The starting design was an antibody Fv set against a mostly helical surface of virulence activator alpha from Micromonospora pisi.

Target sequence: MNSADPQRMAAVYRSLAEQAAATLTAFEEELDWMRAEGYDDTTHPKFGNYAVLRFGVESQRVMREWTSWLASRL

Starting Fv: VH: EVQLVESGGGLVQPGGSLRLSCAASGFTFSDYAIHWVRQAPGKGLEWVARILIIFGAPRYADSVKGRFTISADTSKNTAYLQMNSLRAEDTAVYYCAKSLIWGGMTIMDVWGQGTLVTVSS VL: DIQMTQSPSSLSASVGDRVTITCRASQDISADGRNYLAWYQQKPGKAPKLLIYWADNLESGVPSRFSGSGSGTDFTLTISSLQPEDFATYYCQQYRKVPWTFGQGTKVEIK

Here is the predicted structure of the unmutated complex.
């Protein structure tokens, strides 16, 4: 956090939250598709791909939550 | 300086195989998806396949499932389309295009020049 | 799959004319307050060029005479004053759900 105008900073963090929400929508749909294809079975050759996408989903949830929180406090 | 360059097109007989390459430069390859989009002579655009590079997650149009395989080599910043069991209706200019995978910006913002695949006896 | 239908399939217009092309999706292509609709321009022998994304956002470097509008299933590309370099084929494309699909294209020709 720096000394920039708080209203400009709040708008930046709201924009980042919106970007994270849009990313999350796309990643969750891909994750649903991977589960339907059986990638979430640890014996599946593509289980590693599922695991990395699952990390992607969790990271975007944290990003959305944190940026939304910060924007609301500014 | 962002570029995509396709190569590997040519004349091939029905039932044959061909491998297309899409060499990328000027951007962080793993942040993107690579798509293949084809255009038959005098026709519109048809999305063929894409791969989410970081996740190794391929998806295909129904018309090519089981015959085409999209892959990527991050060490070479290159995506590939392996085309097997080629048919006359696969004749097209094949474009590769990139889309970002973050921020909902999953649009194809940069396209290559295209490479022609002709499937003919 | 989401089918994209453009209208008209072709049109003839003069330099300076206002041109409107419509695109209809077979199902709603919105999520998170955004419409997942892009417009592309393609000139003969060239790759498609992105004009508009999220239905109404102009891509960097695209002239301001191009604009997009619409929501849900019904979308419009407008060229406010047609220029000689705008004679091309235009495609809409949904990127809401795999497989990504294009409209059949609208050819804009000089009258």
């Amino acid at each position: 956090m720096n000394s920039a105008d708080p209203q400009r900073m709040a708008a930046v963090y709201r924009s980042l939250a919106e970007q994270a929400a849009a990313t999350l929508t796309a990643f969750e749909e891909e994750l649903d598709w991977m589960r339907a294809e059986g990638y979430d079975d640890t014996t599946h050759p593509k289980f590693g791909n599922y695991a990395v996408l699952r990390f992607g989903v969790e990271s975007q949830r944290v990003m959305r939550e944190w940026t939304s929180w910060l924007a609301s406090r500014l | 300086e962002v570029q995509l360059v396709e190569s590997g097109g040519g004349l091939v007989q029905p039932g044959g195989s061909l491998r297309l390459s899409c060499a990328a430069s000027g951007f962080t390859f793993s942040d993107y998806a690579i798509h293949w989009v084809r255009q038959a002579p005098g026709k519109g655009l048809e999305w063929v396949a894409r791969i989410l590079i970081i996740f190794g997650a391929p998806r295909y149009a129904d018309s090519v499932k089981g015959r085409f395989t999209i892959s990527a080599d991050t060490s070479k910043n290159t995506a590939y389309l392996q085309m097997n069991s080629l048919r006359a209706e696969d004749t097209a200019v094949y474009y590769c295009a990139k889309s970002l995978i973050w921020g909902g910006m999953t649009i194809m913002d940069v396209w290559g020049q295209g490479t022609l695949v002709t499937v003919s006896s | 799959d989401i089918q994209m239908t453009q209208s008209p399939s072709s049109l003839s217009a003069s330099v300076g004319d206002r041109v409107t092309i419509t695109c209809r999706a077979s199902q709603d292509i919105s999520a998170d307050g955004r419409n997942y609709l892009a417009w592309y321009q393609q000139k003969p022998g060239k790759a498609p060029k992105l004009l508009i994304y999220w239905a109404d956002n102009l891509e960097s470097g695209v002239p301001s005479r191009f604009s997009g509008s619409g929501s849900g299933t019904d979308f419009t590309l407008t060229i406010s004053s047609l220029q000689p370099e705008d004679f091309a084929t235009y495609y809409c494309q949904q990127y809401r759900k795999v497989p990504w699909t294009f409209g059949q294209g609208t050819k804009v020709e000089i009258k």

All structures were models, and whether a change strengthened, weakened or preserved binding was computed, never measured. Numbering runs sequentially along each chain, not by an antibody convention.

From CDR-H2, heavy-chain Phe55 lay against target Phe27, Val52 and Leu53, while Arg50, Leu52, Ala57 and Arg59 gathered around target Glu30. From CDR-H3, Ile101 and Trp102 met target Phe27, and the Gly103 backbone hydrogen-bonded to target Thr23. Light-chain Asp32, Arg34 and Arg96 made polar contacts with target Thr25, Glu18 and Glu29, respectively. Each variant was built on the template, the best design up to that point.

## Variant 1: positions 57 and 58

Heavy-chain A57Y with P58F compromised predicted affinity. Ala57 had rested on target Glu30, and Pro58 had grazed target Trp33. The variant had no reliable placement, so its contacts could not be read. Two aromatic rings may have crowded this part of CDR-H2, or the loop may have needed the proline's rigidity.

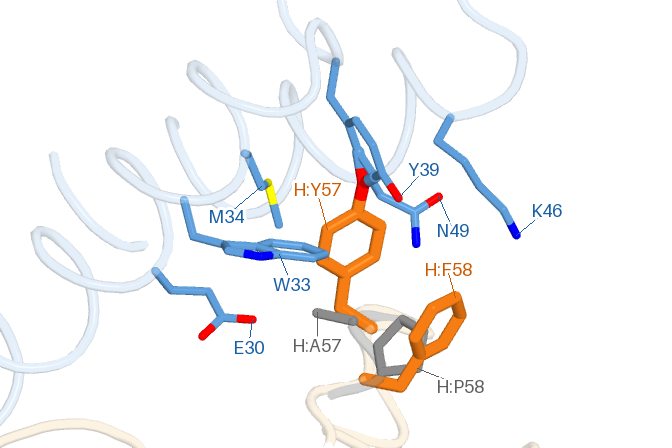
Heavy-chain A57Y and P58F near target Glu30 and Trp33, with old side chains in gray, new ones in orange and target residues in blue. Here and below, any dashes link polar atoms that lie close in one sampled model; the description keeps to bonds found in a majority of the models.

## Variant 2: positions 55, 56 and 103

Heavy-chain F55V, G56I and G103D together underperformed the template in the prediction. Phe55 had covered a hydrophobic patch, Gly56 had skirted target Lys46 and Asn49, and Gly103 had bonded to target Thr23. No convincing pose emerged. Shrinking the ring or giving either glycine a side chain could have been responsible.

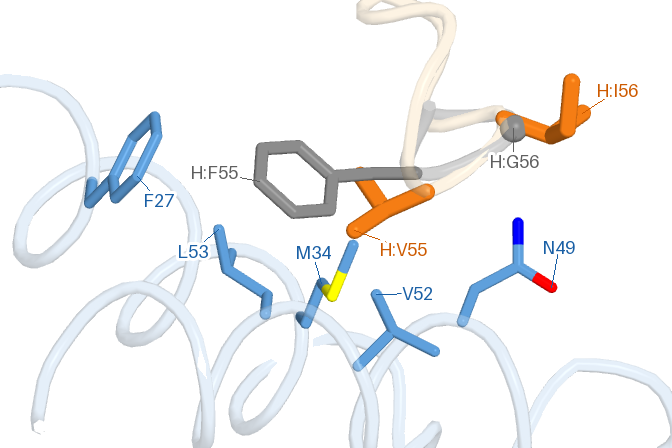
Heavy-chain F55V and G56I with target Phe27, Asn49, Val52 and Leu53.

## Variant 3: position 53

With heavy-chain I53V, predicted binding held about steady. Neither isoleucine nor valine made a lasting target contact from this CDR-H2 position, which plausibly made one carbon dispensable. Elsewhere, the salt bridge from light-chain Arg34 to target Glu18 disappeared at no evident cost. The template was retained.

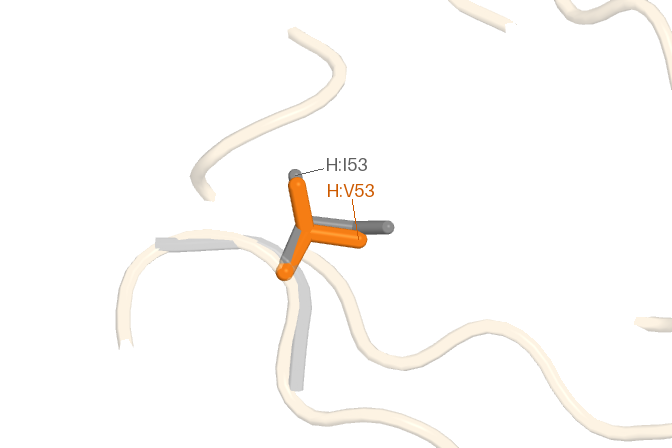
Heavy-chain I53V, with no target residue close enough to draw.

## Variant 4: positions 101 and 32

Relative to the template, heavy-chain I101S with light-chain D32N was predicted to bind worse. Ile101 had leaned on target Phe27 and Asp32 had hydrogen-bonded to target Thr25, but the variant's position was uncertain. Asparagine can still hydrogen-bond, whereas serine offers an aromatic ring little surface. That made I101S my suspect, though the pair could not settle it.

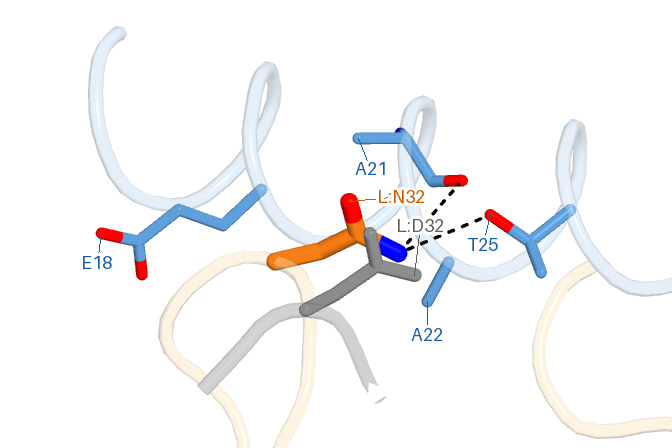
Light-chain D32N with target Glu18, Ala21, Ala22 and Thr25.

## Variant 5: position 30

In the light-chain S30I variant, the modelled hold on the target was stronger. Neither residue engaged the target consistently, and the bridge from light-chain Arg34 to target Glu18 dropped out, so the contacts did not explain the gain. An indirect effect on CDR-L1 was possible. This variant became the template.

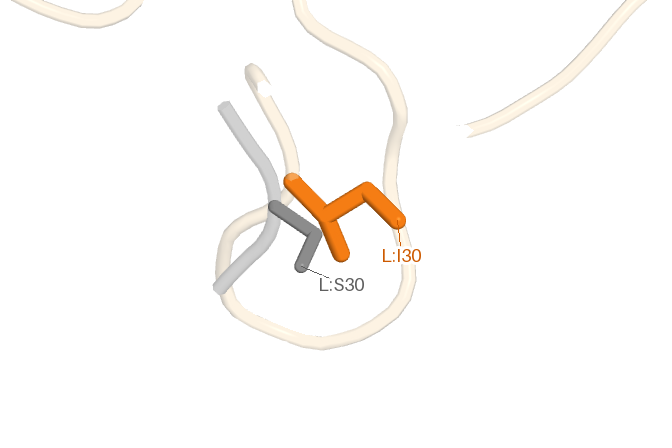
Light-chain S30I, with no target residue within drawing range.

## Variant 6: positions 57 and 101

Predicted affinity fell sharply for heavy-chain A57P with I101V. The original residues had touched target Glu30 and Phe27, respectively, and the variant could not be placed with confidence. Proline removes a backbone NH and restricts the loop, while valine shortens the reach toward the ring. Either might have hurt.

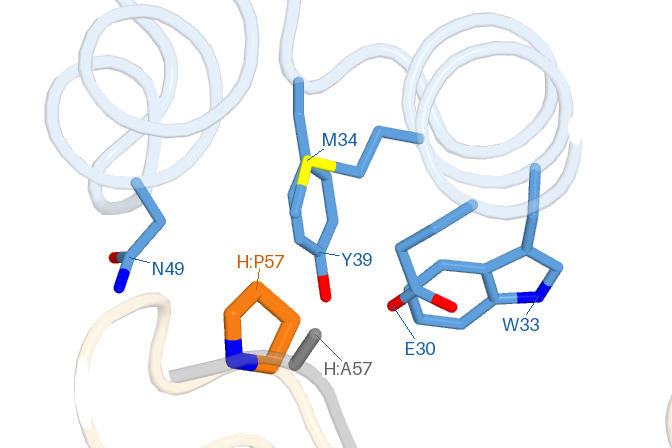
Heavy-chain A57P with target Glu30, Trp33 and Met34.

## Variant 7: positions 102, 103 and 96

Heavy-chain W102S and G103L with light-chain R96Y fell far short of the template in the calculation. In that template, Trp102 lay across target Thr23 and Phe27, Gly103 bonded to Thr23, and Arg96 paired with target Glu29. The variant found no dependable pose. It had surrendered a broad ring, a flexible glycine and a positive charge at once, so the loss could not be apportioned.

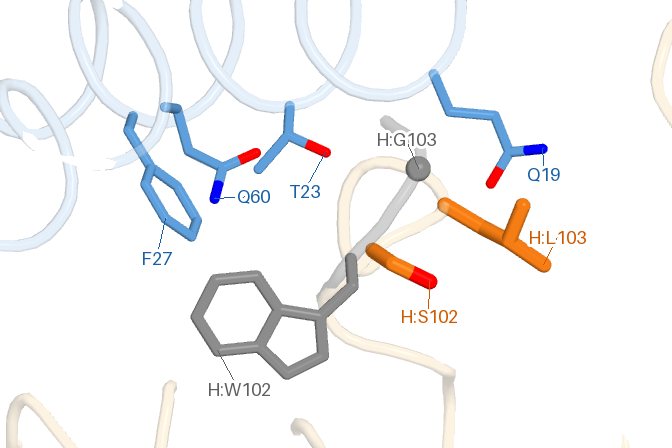
Heavy-chain G103L and W102S, laid onto the earlier design's pose, with target Gln19, Thr23, Phe27 and Gln60.

## Variant 8: positions 101, 103 and 104

Heavy-chain I101P, G103Y and G104L greatly worsened predicted binding. Ile101 had contacted target Phe27, and both glycines in this template made backbone hydrogen bonds to target Thr23. The new arrangement was unresolved. Glycines can bring a backbone close to a helix, and I suspected that bulk and a proline were incompatible with that approach.

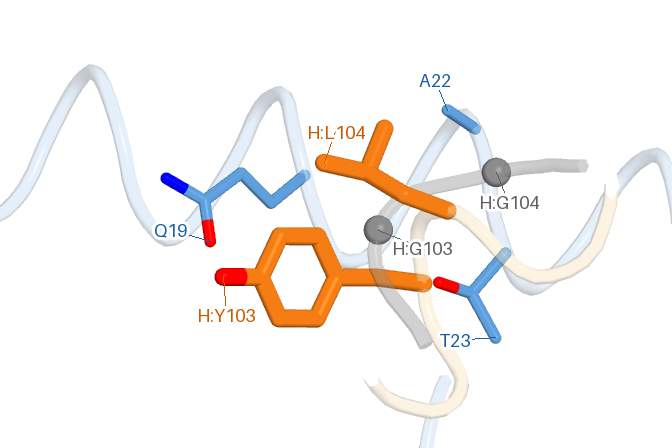
Heavy-chain G103Y and G104L with target Gln19, Ala22 and Thr23.

## Variant 9: positions 57 and 32

Heavy-chain A57S with light-chain D32L was predicted to bind far better than the template. Ser57 preserved alanine's packing against target Glu30 and added a hydrogen bond to it. Asp32 had touched target Ala22 and bonded to Thr25; Leu32 gave up that bond and lay over Ala21 and Ala22. Heavy-chain Gly104 also lost its bond to target Thr23.

A small hydroxyl suits a carboxylate, and leucine suits exposed alanine methyls, so both changes could have helped, but neither was tested alone. Both passed into the new template.

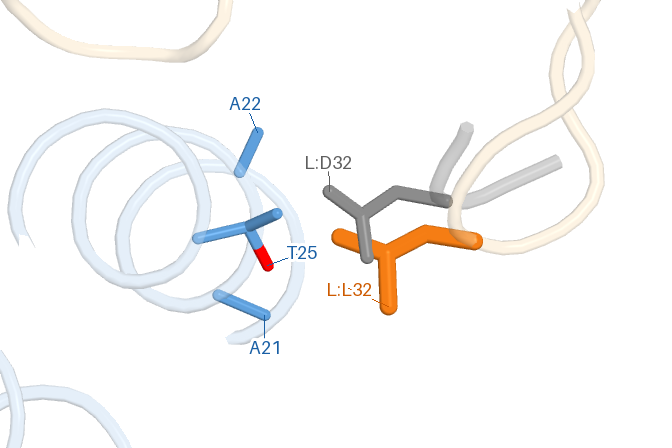
Light-chain D32L with target Ala21, Ala22 and Thr25.

## Variant 10: position 101

With heavy-chain I101N, the computed hold on the target was much weaker. Isoleucine had supplied a nonpolar surface to target Phe27, and with asparagine no trustworthy pose remained. This single change suggested a need for hydrophobic packing here. The earlier serine, valine and proline variants, though confounded, fitted a preference for isoleucine's size and shape.

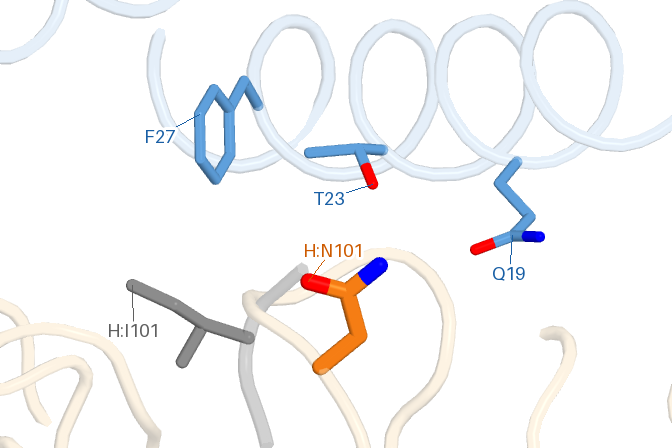
Heavy-chain I101N with target Gln19, Thr23 and Phe27.

## Variant 11: positions 104, 32 and 96

Heavy-chain G104N with light-chain L32V and R96K severely compromised predicted affinity. Gly104 had brushed target Gln19, Ala22 and Thr23, Leu32 had covered target Ala21 and Ala22, and Arg96 had bridged to target Glu29. The model could not position the variant securely. Valine and lysine preserve general chemistry but shorten the reach, and asparagine may have crowded the glycine's site; any of these could have contributed.

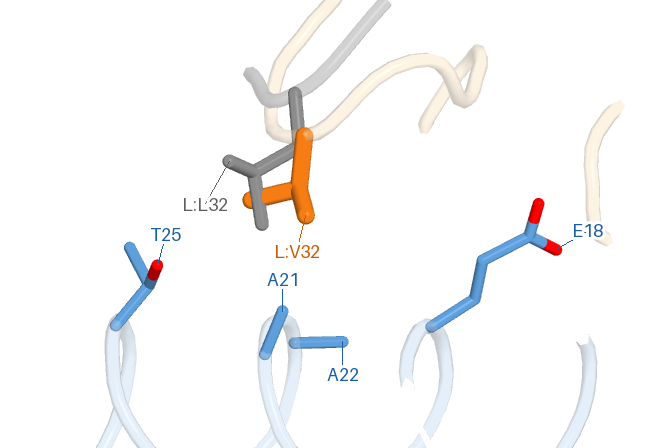
Light-chain L32V with target Glu18, Ala21, Ala22 and Thr25.

## Variant 12: position 34

Light-chain R34K roughly matched the template in predicted binding. Arg34's salt bridge to target Glu18 had reappeared in this template, and lysine made no stable contact in its place. A bridge that came and went so cheaply probably contributed little. The template kept its arginine.

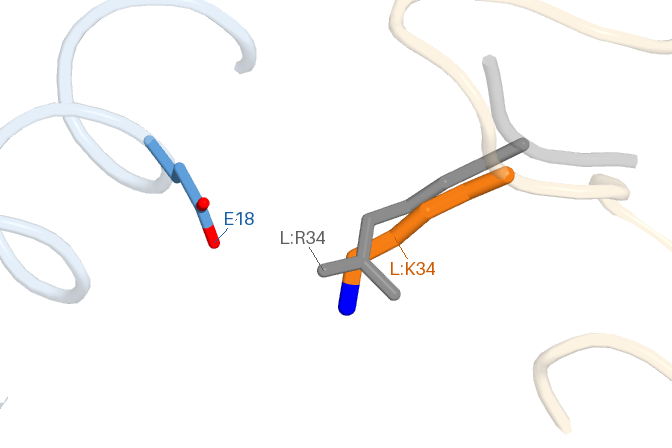
Light-chain R34K with target Glu18.

## Variant 13: position 55

Heavy-chain F55W made predicted binding much worse. Like phenylalanine, tryptophan contacted target Phe27, Val52 and Leu53 and made the backbone hydrogen bond to Asn49. It also reached target Gly56, while heavy-chain Trp102 lost contact with target Gln60. The larger ring may have disturbed the neighbouring fit, although these modest shifts hardly accounted for so large a drop.

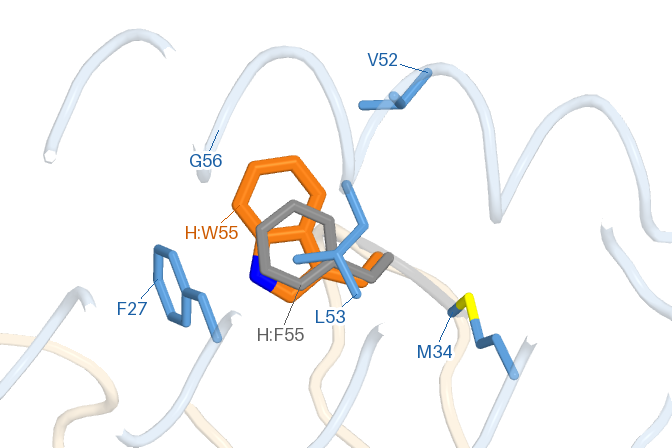
Heavy-chain F55W with target Phe27, Val52, Leu53 and Gly56.

## Variant 14: positions 57 and 59

Against the template, heavy-chain S57K with R59Y was expected to bind far worse. Ser57 had hydrogen-bonded to target Glu30, and Arg59 had formed a salt bridge with it while lying against target Trp33. No credible pose resulted. Moving the positive charge along the loop apparently could not replace that geometry, though the two changes were not separated.

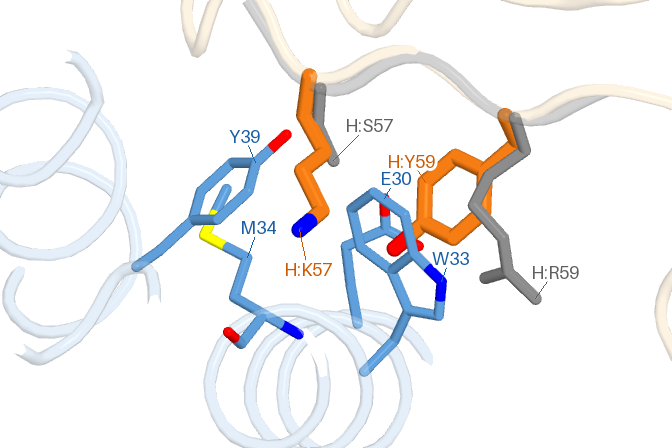
Heavy-chain S57K and R59Y, laid onto the earlier design's pose, with target Glu30, Trp33, Met34 and Tyr39.

## Variant 15: position 96

Light-chain R96L weakened the modelled hold on the target. Arginine had reached from CDR-L3 to pair with target Glu29, whereas leucine found no steady partner. New packing between heavy-chain Pro58 and target Trp33 did not make up the difference. This salt bridge therefore seemed to matter, consistent with the earlier tyrosine and lysine combinations.

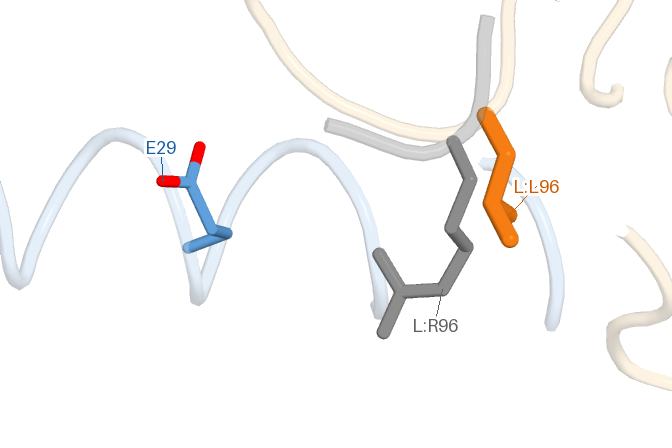
Light-chain R96L with target Glu29.

## Variant 16: positions 55 and 102

Predicted affinity dropped steeply for heavy-chain F55V with W102Y. Val55 kept the backbone bond to target Asn49 and the contact with Leu53, but no longer reached Phe27 or Val52. Tyr102 still touched target Thr23 and Phe27 but missed Gln60, and heavy-chain Ile101 came away from Phe27. Together, the smaller side chains appeared to loosen the hydrophobic cluster around that ring.

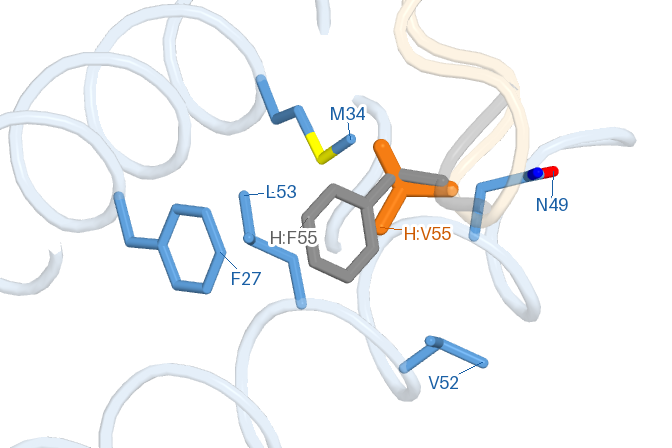
Heavy-chain F55V with target Phe27, Asn49, Val52 and Leu53.

## Variant 17: positions 30, 106 and 31

Heavy-chain S30N and T106N with light-chain A31L outperformed the template in the prediction. None of the original residues had a persistent target contact, nor did either asparagine. Leu31, however, packed against target Thr25, whose methyl group offers a nonpolar partner. That was the most visible explanation, but it was not isolated, and all three changes were carried forward.

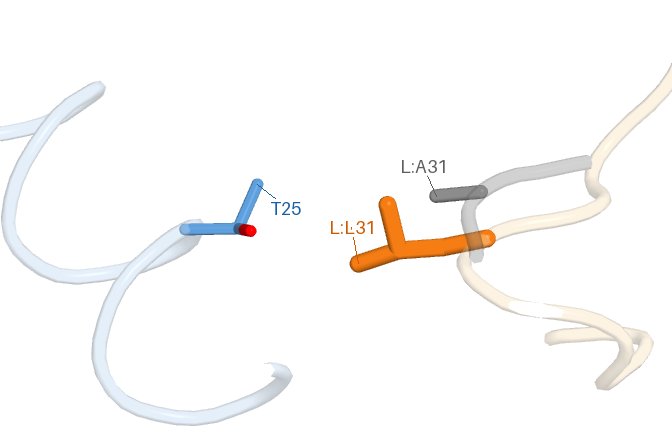
Light-chain A31L with target Thr25.

## The resulting design and what the target favors

Variant 17 was the best overall, with a confidently modelled interface and far better predicted binding than the start. It carried heavy-chain S30N, A57S and T106N, and light-chain S30I, A31L and D32L.

Final Fv: VH: EVQLVESGGGLVQPGGSLRLSCAASGFTFNDYAIHWVRQAPGKGLEWVARILIIFGSPRYADSVKGRFTISADTSKNTAYLQMNSLRAEDTAVYYCAKSLIWGGMNIMDVWGQGTLVTVSS VL: DIQMTQSPSSLSASVGDRVTITCRASQDIILLGRNYLAWYQQKPGKAPKLLIYWADNLESGVPSRFSGSGSGTDFTLTISSLQPEDFATYYCQQYRKVPWTFGQGTKVEIK

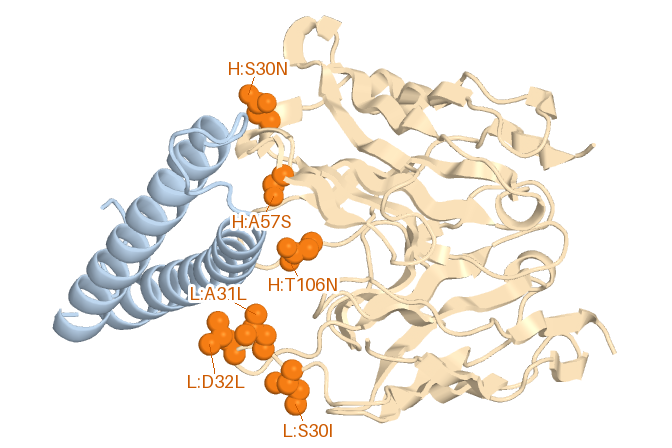
The whole final complex, with the target in pale blue, the binder in pale orange and side chains that differ from the start as orange spheres.

The predictions favored a closely fitted hydrophobic cluster around target Phe27, made of heavy-chain Phe55, Ile101 and Trp102. Beside it, they favored glycines at heavy-chain 103 and 104, where the backbone approached target Thr23, although these were only changed in combinations.

At target Glu30, the preferred arrangement had heavy-chain Arg50 and Arg59 supplying charge, Leu52 packing alongside and a small hydrogen-bonding serine at 57; Arg50 and Leu52 were never varied. Target Glu29 was best served by light-chain Arg96, whereas the bridge to target Glu18 appeared dispensable and was absent from the final model. Over target Ala21, Ala22 and Thr25, the better-ranked designs placed leucines from light-chain 31 and 32. Light-chain Ile30 also helped, for reasons the contacts left open.

The clearest things to avoid, on these predictions, were a larger ring at heavy-chain 55, a polar residue at heavy-chain 101 and loss of the charge at light-chain 96. Combinations that shrank the aromatics, put bulk or proline at heavy-chain 57, or replaced the CDR-H3 glycines were also disfavored.